# Shaping an antibody Fv against a cyanobacterial RES domain-containing protein

The starting design was an antibody Fv whose heavy CDR-H3 and light-chain loops sat along a helix of the target, a RES domain-containing protein from Cyanobacteriota. Every complex described here was modelled, and every binding outcome is a prediction from those models.

Target: MGTAFSNPRLLRFSDHGAPYRGHWVIYAASQADGYAACHEVCEHGHSLQVVEQRQLPNALEARRFSTHLILHGWTPDEVHSDQGYSLLGA

Starting design: VH: EVQLVESGGGLVQPGGSLRLSCAASGFTVSDYPIHWVRQAPGKGLEWVARINLPLGNTRYADSVKGRFTISADTSKNTAYLQMNSLRAEDTAVYYCAKADSNGYGEIRVVWGQGTLVTVSS VL: DIQMTQSPSSLSASVGDRVTITCRASQDSPLSFLNFYAWYQQKPGKAPKLLIYWEKDLASGVPSRFSGSGSGTDFTLTISSLQPEDFATYYCQQFGANRWTFGQGTKVEIK

Here is the predicted structure of the unmutated complex.
Amino acid sequence: MGTAFSNPRLLRFSDHGAPYRGHWVIYAASQADGYAACHEVCEHGHSLQVVEQRQLPNALEARRFSTHLILHGWTPDEVHSDQGYSLLGA
Amino acid sequence: EVQLVESGGGLVQPGGSLRLSCAASGFTVSDYPIHWVRQAPGKGLEWVARINLPLGNTRYADSVKGRFTISADTSKNTAYLQMNSLRAEDTAVYYCAKADSNGYGEIRVVWGQGTLVTVSS
Amino acid sequence: DIQMTQSPSSLSASVGDRVTITCRASQDSPLSFLNFYAWYQQKPGKAPKLLIYWEKDLASGVPSRFSGSGSGTDFTLTISSLQPEDFATYYCQQFGANRWTFGQGTKVEIK
Repeated sequence: MGTAFSNPRLLRFSDHGAPYRGHWVIYAASQADGYAACHEVCEHGHSLQVVEQRQLPNALEARRFSTHLILHGWTPDEVHSDQGYSLLGA
Repeated sequence: EVQLVESGGGLVQPGGSLRLSCAASGFTVSDYPIHWVRQAPGKGLEWVARINLPLGNTRYADSVKGRFTISADTSKNTAYLQMNSLRAEDTAVYYCAKADSNGYGEIRVVWGQGTLVTVSS
Repeated sequence: DIQMTQSPSSLSASVGDRVTITCRASQDSPLSFLNFYAWYQQKPGKAPKLLIYWEKDLASGVPSRFSGSGSGTDFTLTISSLQPEDFATYYCQQFGANRWTFGQGTKVEIK
């Protein structure tokens, strides 16, 4: 029953220079000690579609992917828990 | 293969204007933020501005806000720094720079060679 | 805004010496939780060269005598045995979500 979409969201990243590229979202793991990163795009009048997904096995790898997104122009614009703050290197 | 080349530096009087260019090759400028960093003679590095493309989300250091404008032309694969109301304290070598990551932990930063701006009476 | 304070501002050392440079980041920005840290080497007339990223990871091609350590807001660059080509100015840098912030630099000079 669970999917990456149903797990708690930790962080959301937007590309403010290209809003049509949607969001990257880091979800809390549906499996022990892991995270998922999903590239979500909202098509015209439809629900969000996941166009790319990555499994991130631990908090270090989730932090590394989050900094990768920042370096490539994605801006964190939602933080959904104390875990989300800790993942970004608090 | 990835390169950034600055141009447009020179001597300018206080109150004057100058536009710097940062020509990119080996990557598409709209895919990465482009940063300007300056270094006054004998001083440290100071971050100046950043642009995210293609629609131009910008950020500026307080020291230049309202006087400098960062922009880009994606058809020329080039970023620009328009500098107005120049002051002696703006005298510096101006670098453009870009960071990259492979998503698995390796980071690389590409710098241009710099262009000198001298603001002097 | 985040401020980065390096110590010392300069030092004088001999070939073979162990050199340690420290950097402290302030925590006064709401974006500080987004940060990671790097070290650069810069020689006169040249652009900075990345040495260390993510506090301790060596950049490609950087000799193993360079190492980084630290956590939270306190970071250290160490050169285990100084070589003639290591006389330069060193900068710490924070990569923030909206800006980059540099320390003021540490000049390492030959004794």

Numbering runs sequentially along each chain. Antibody residues are marked heavy or light, and unmarked ones are the target's.

The helix presented Arg63, Arg64, Thr67, His68, Ile70, Leu71 and His72. Light Glu55 and light Asp57 formed salt bridges with the arginines, while heavy Ser101 and heavy Asp100 hydrogen-bonded to His68 and His72, respectively. CDR-H2 reached a loop around Gly17.

## The helix and its rim

The first trial combined heavy S101Y, heavy N102L and light N98T. Heavy Ser101 had hydrogen-bonded to His68, and the asparagines had only grazed His68 and Thr75. Set against the starting design, the variant was predicted to bind far worse. No reliable pose emerged, so crowding by the tyrosine was only a guess.

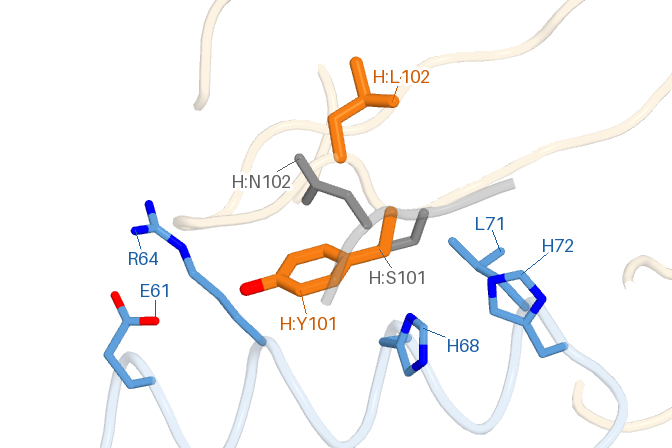
Heavy S101Y and N102L near Arg64, His68 and Leu71, with old side chains gray, new ones orange and target residues blue. Each close-up shows one of several predicted models, with close polar atoms joined by dashes; a bond that most other predictions lack is treated as absent in the text.

Next came heavy P33Y, L55F and I107R. Heavy Pro33 had rested on Leu71, His72 and Gly73, heavy Leu55 on Gly17 and Pro19, and heavy Ile107 on Leu71. This binder was expected to stick far less well than the starting design. It too lacked a dependable pose, perhaps because added bulk and charge suited the nonpolar Leu71 patch poorly.

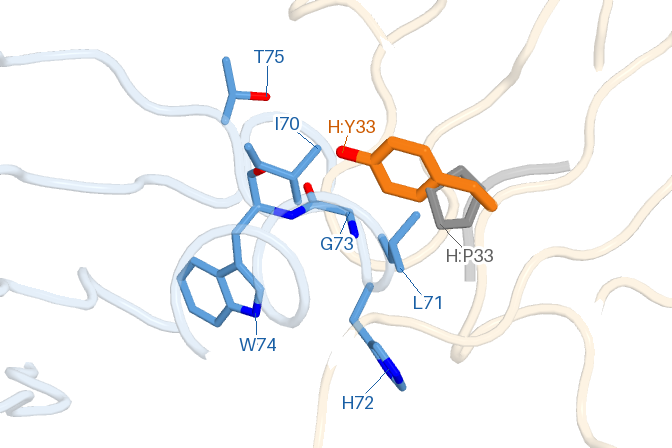
Heavy P33Y, laid onto the earlier pose, beside Leu71, His72 and Gly73.

Heavy Y104F, light F33Y and light F95I altered residues that had, respectively, brushed Arg54 and Arg64, packed against Tyr85, Leu88 and Ala90, and covered Leu71. With these introduced, the modelled complex was about as tight. All three positions kept little or no contact and CDR-H2 lost hydrogen bonds, leaving the tolerance unexplained.

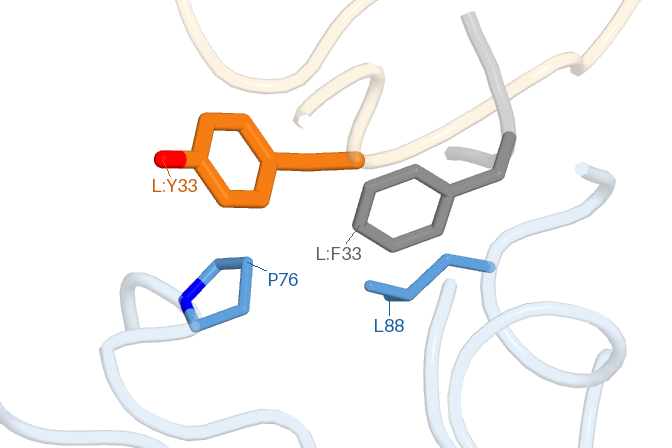
Light F33Y near Pro76 and Leu88, with the old binder laid onto the new pose.

The next trial joined heavy Y104N, heavy G105D and light A97P. Both heavy residues had skimmed Arg64, and light Ala97 had lain against Pro76. Predicted binding surpassed that of the starting design, making this the working design. Light Pro97 still met Pro76, heavy Asn104 held no steady contact, and heavy Asp105 sat near the like-charged Glu61. Proline may have stiffened CDR-L3, but the contacts offered no clear explanation.

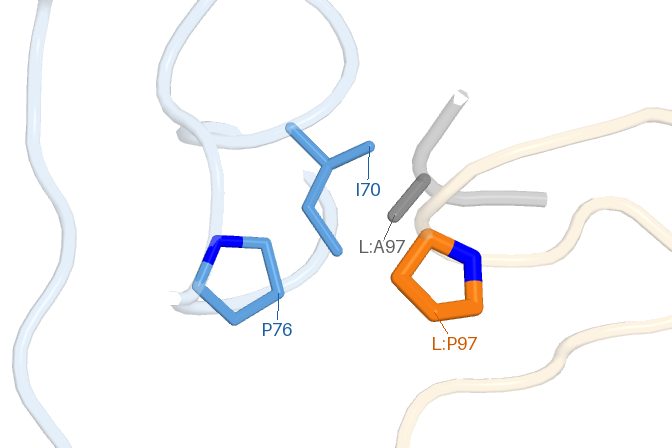
Light A97P beside Ile70 and Pro76.

Then there was heavy S101I with light F36I, where serine had hydrogen-bonded to His68 and His72 and phenylalanine had touched Thr67. The pair helped predicted binding and was carried forward. Heavy Ile101 packed across Arg64, Thr67, His68 and Leu71, while light Ile36 reached Thr67 and Ile70. Branched aliphatic side chains probably fitted between the helix's side chains, though neither substitution could be credited alone.

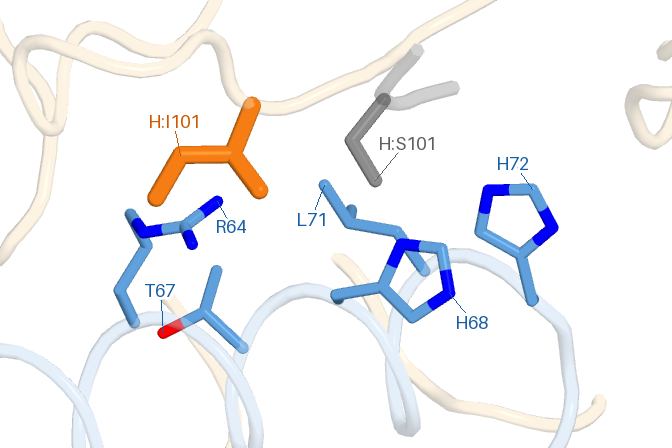
Heavy S101I against Arg64, Thr67, His68 and Leu71.

Heavy P33N, light L34F and light P97R replaced residues lying on His72, Leu88 and the Ile70–Thr75 stretch, respectively. Against the working design, computed binding was far inferior. Heavy Asn33 bonded to the His72 backbone and light Phe34 added Tyr85, but light Arg97 merely brushed Thr75 and heavy Ile101 left Leu71. The lost packing plausibly outweighed those gains.

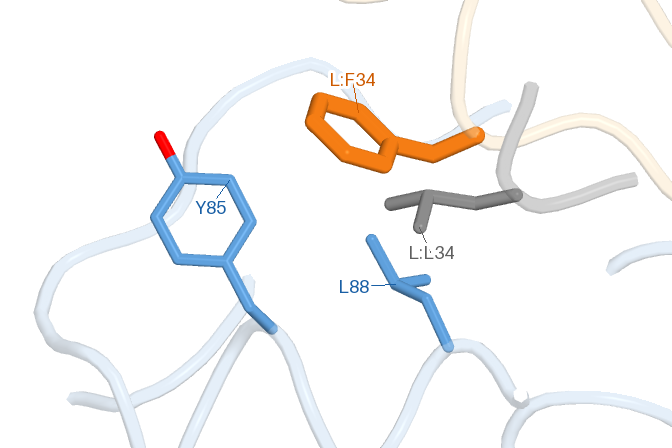
Light L34F beside Tyr85 and Leu88.

## CDR-H3 and the Arg64 end of the helix

Heavy D105G restored the original glycine, removing an aspartate that by then packed and formed a salt bridge with Arg64. This binder was predicted to hold the target better, and became the working design. Glycine hardly touched Arg64, but heavy Asn104 gained a backbone hydrogen bond to it. The loop may have settled more easily, or escaped repulsion from Glu61.

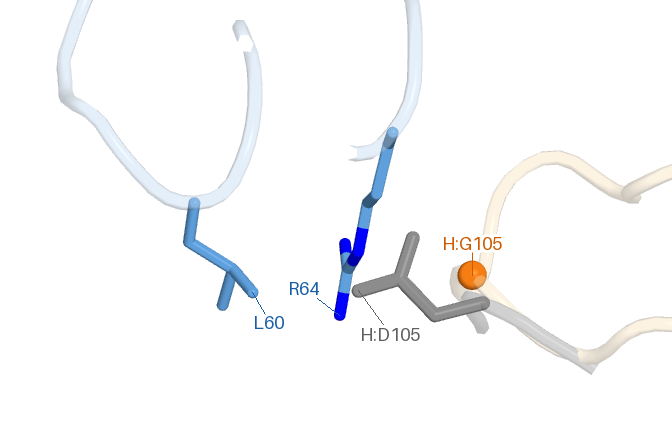
Heavy D105G near Leu60 and Arg64.

Heavy I101S, heavy G105D and light F33L followed. The isoleucine had spanned the helix face, the glycine had grazed Arg64, and the phenylalanine had skimmed Leu88 and Ala90. The modelled complex came out weaker. The pose shifted, heavy Ser101 held only His68, light Leu33 had no steady partner, and heavy Asp100 lost its His72 bond. Reduced helix packing and the returning aspartate were both plausible causes.

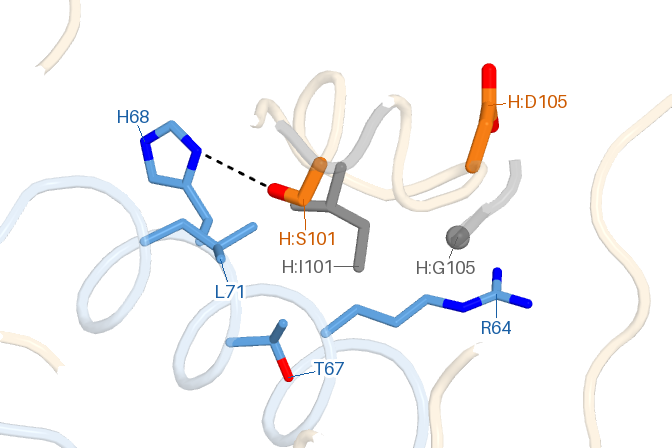
Heavy I101S and G105D along Arg64, Thr67, His68 and Leu71.

## CDR-H2 and the other loops flanking the helix

Heavy L55I changed a leucine now resting on Asp15, Gly73 and Trp74. Predicted binding resembled that of the working design, which stayed unchanged. Isoleucine kept the same partners, suggesting that branching mattered little here.

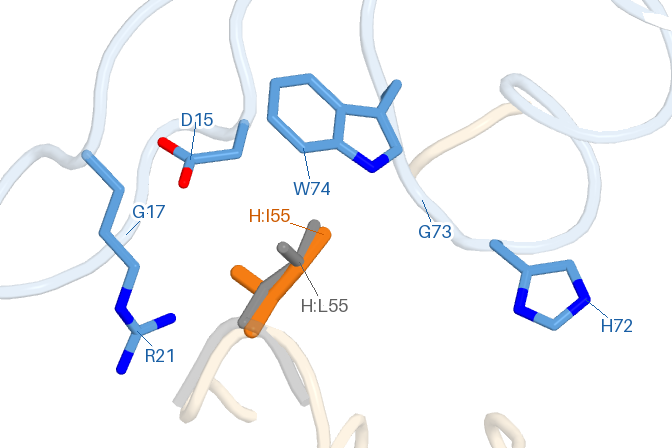
Heavy L55I among Asp15, Gly73 and Trp74.

Take next heavy L55M, light F33L and light P97K. Besides that leucine, these replaced the phenylalanine skimming Leu88 and Ala90 and the proline covering Ile70, Gly73 and Thr75. Together they hurt predicted binding. Heavy Met55 moved to Arg21, light Leu33 met Tyr85, and the heavy Asp100–His72 bond disappeared. Light Lys97 only brushed Thr75, as arginine had, hinting that long, charged side chains were poor substitutes for the compact ring.

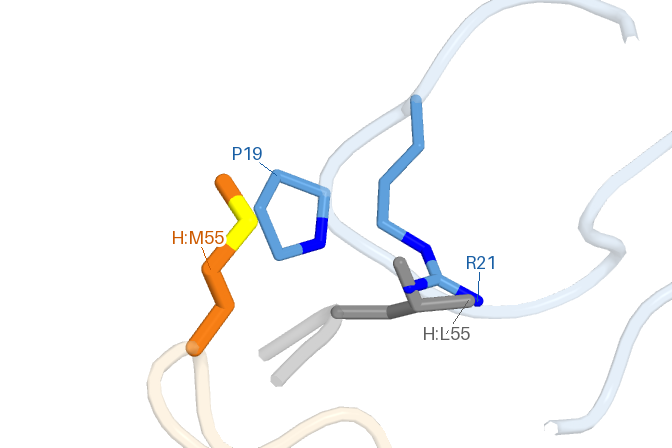
Heavy L55M near Pro19 and Arg21, with the old binder laid onto the new pose.

Heavy A99W and I101S changed an alanine just reaching Leu71 and the isoleucine lying across the helix. The variant's computed binding fell far below the working design's. No credible pose remained. Serine had been accommodated before, so an oversized tryptophan was the likelier culprit, probably compounded by losing the isoleucine.

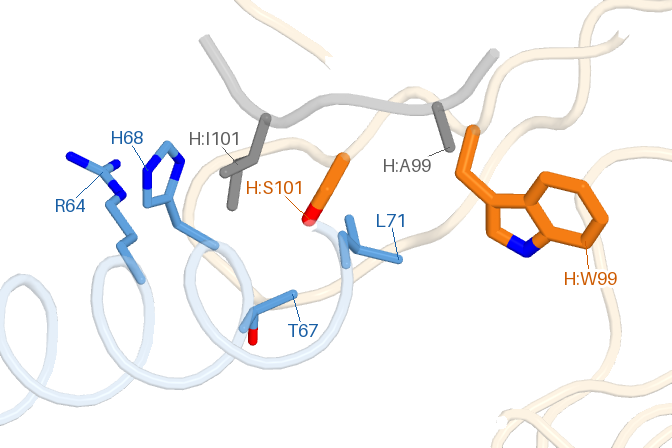
Heavy A99W and I101S near Thr67, His68 and Leu71.

Heavy N52L, L55F and G105L removed a hydrogen bond to the His72 backbone, the leucine on Asp15, Gly73 and Trp74, and the glycine near Arg64. This binder was expected to stick about as well as the working design. Heavy Leu52 packed on His72, heavy Phe55 grazed Tyr20, and heavy Leu105 covered Leu60, Arg63 and Arg64. That packing, plus new bonds from heavy Asn57 and heavy Arg59 to Asp15, may have offset the lost heavy Asp100 and heavy Asn104 hydrogen bonds.

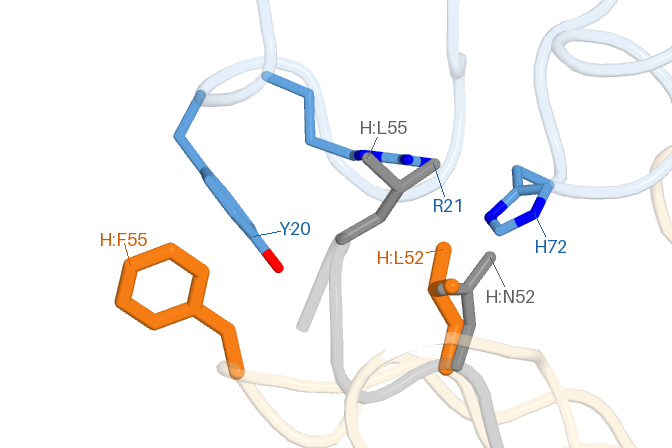
Heavy N52L and L55F near His72, Tyr20 and Arg21, with the old binder laid onto the new pose.

## The light-chain loops and their heavy-chain neighbours

Light G96V changed a CDR-L3 glycine that had scarcely reached Ile70. With it introduced, the predicted complex was far weaker. Valine found no steady partner, and three other interactions went: heavy Asp100 with His72, light Ile36 with Thr67, and light Glu55 with Arg63. The loop probably needed glycine's small size or backbone freedom to seat the Fv.

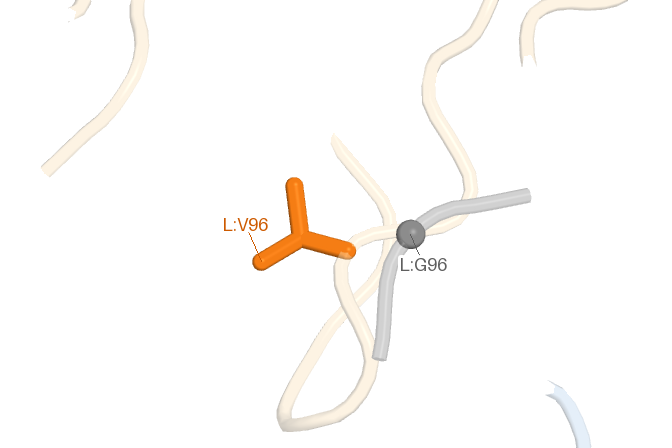
Light G96V, with no target residue close enough to be drawn.

Light N35Y replaced an asparagine resting on Gly89. Computed binding resembled the working design's. Tyrosine lay on Pro76 instead, apparently trading one peripheral contact for another.

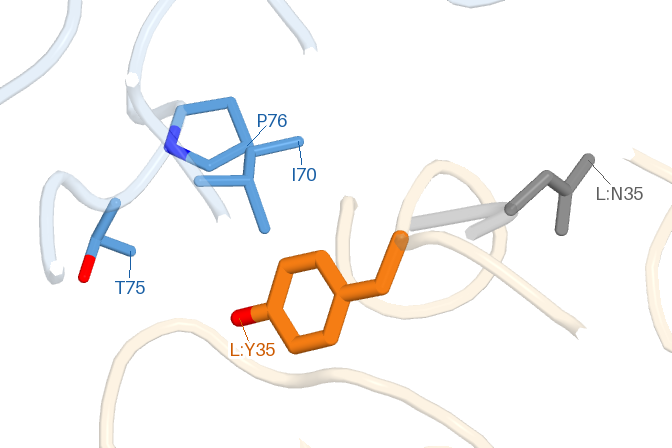
Light N35Y near Ile70, Thr75 and Pro76, with the old binder laid onto the new pose.

Then came heavy D31E, at an aspartate grazing His72, with heavy L55F, again replacing the leucine on Asp15, Gly73 and Trp74. They left predicted binding essentially unchanged. Heavy Glu31 made a backbone hydrogen bond to His72, and heavy Phe55 bonded to Tyr20 through its backbone while packing on Tyr20 and Arg21. This edge seemed to allow alternative arrangements.

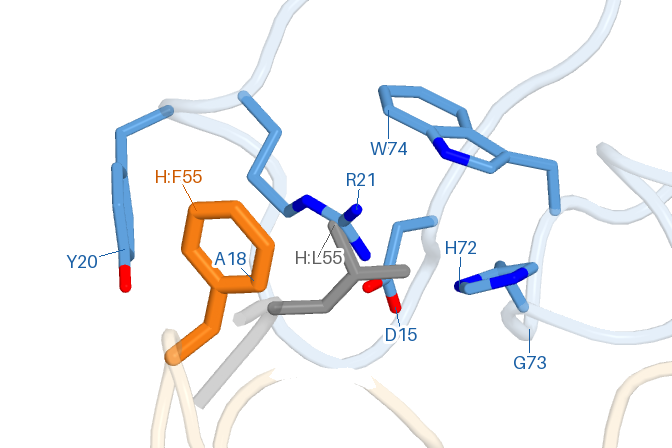
Heavy L55F among Asp15, Tyr20, Arg21 and Trp74.

Heavy N104Y was paired with light W54S. The asparagine's backbone had bonded to Arg64, while the tryptophan had covered Arg63, Arg64 and Thr67 and hydrogen-bonded to Thr67. The variant was computed to be indistinguishable from the working design. Heavy Tyr104 kept the backbone bond, but light Ser54 lost steady contact. New packing on Leu71, Pro76 and Ala90 may have compensated.

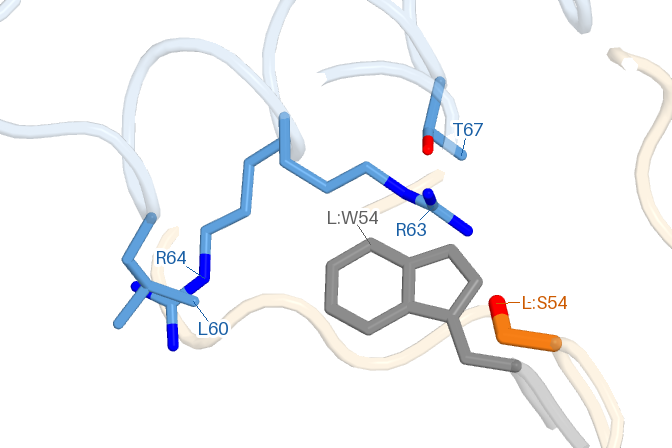
Light W54S beside Arg63, Arg64 and Thr67.

Heavy N104R and light G96F altered that same asparagine and the glycine near Ile70. This binder was predicted to stick far worse. Heavy Arg104 retained the Arg64 bond, light Phe96 found no stable partner, and the heavy Asp100–His72 and light Glu55–Arg63 interactions vanished. The resemblance to light G96V pointed to the lost glycine, although arginine beside Arg64 could have contributed.

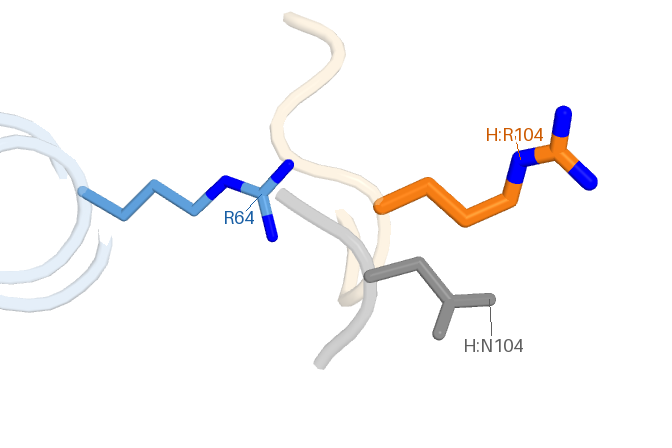
Heavy N104R beside Arg64.

## The whole interface

The best design overall was the one reached with heavy D105G. It differed from the start by heavy S101I, heavy Y104N, light F36I and light A97P. Its predicted binding was far better than the starting design's, with a moderately confident interface.

Final design: VH: EVQLVESGGGLVQPGGSLRLSCAASGFTVSDYPIHWVRQAPGKGLEWVARINLPLGNTRYADSVKGRFTISADTSKNTAYLQMNSLRAEDTAVYYCAKADINGNGEIRVVWGQGTLVTVSS VL: DIQMTQSPSSLSASVGDRVTITCRASQDSPLSFLNIYAWYQQKPGKAPKLLIYWEKDLASGVPSRFSGSGSGTDFTLTISSLQPEDFATYYCQQFGPNRWTFGQGTKVEIK

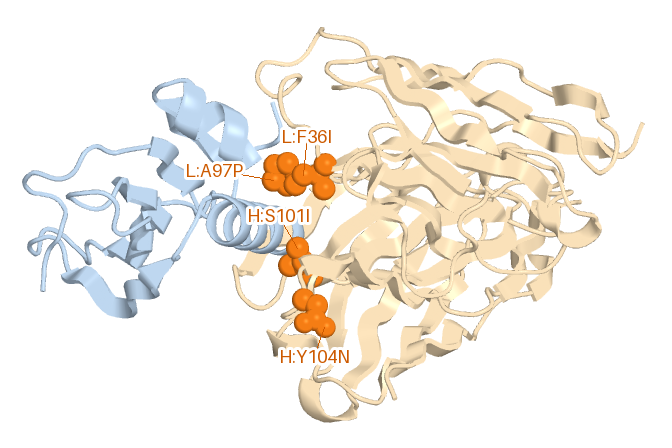
The final complex, with the target pale blue, the binder pale orange and side chains that differ from the start as orange spheres.

The predictions favored compact nonpolar packing along the helix and the turn after it: isoleucine at heavy 101 and light 36, over Thr67, Ile70 and Leu71, and proline at light 97. The best model also tied heavy Asp100 to His72, light Glu55 to Arg63, and the backbone of heavy 104 to Arg64. Glycine was preferred at light 96, and over aspartate at heavy 105. Heavy 55, light 35 and apparently light 54 were more forgiving.

The predictions argued most clearly against adding a side chain at light 96. With less certainty, since these came in combinations, they disfavored large aromatics at heavy 33, 99 and 101, and long positive side chains at light 97 or heavy 107.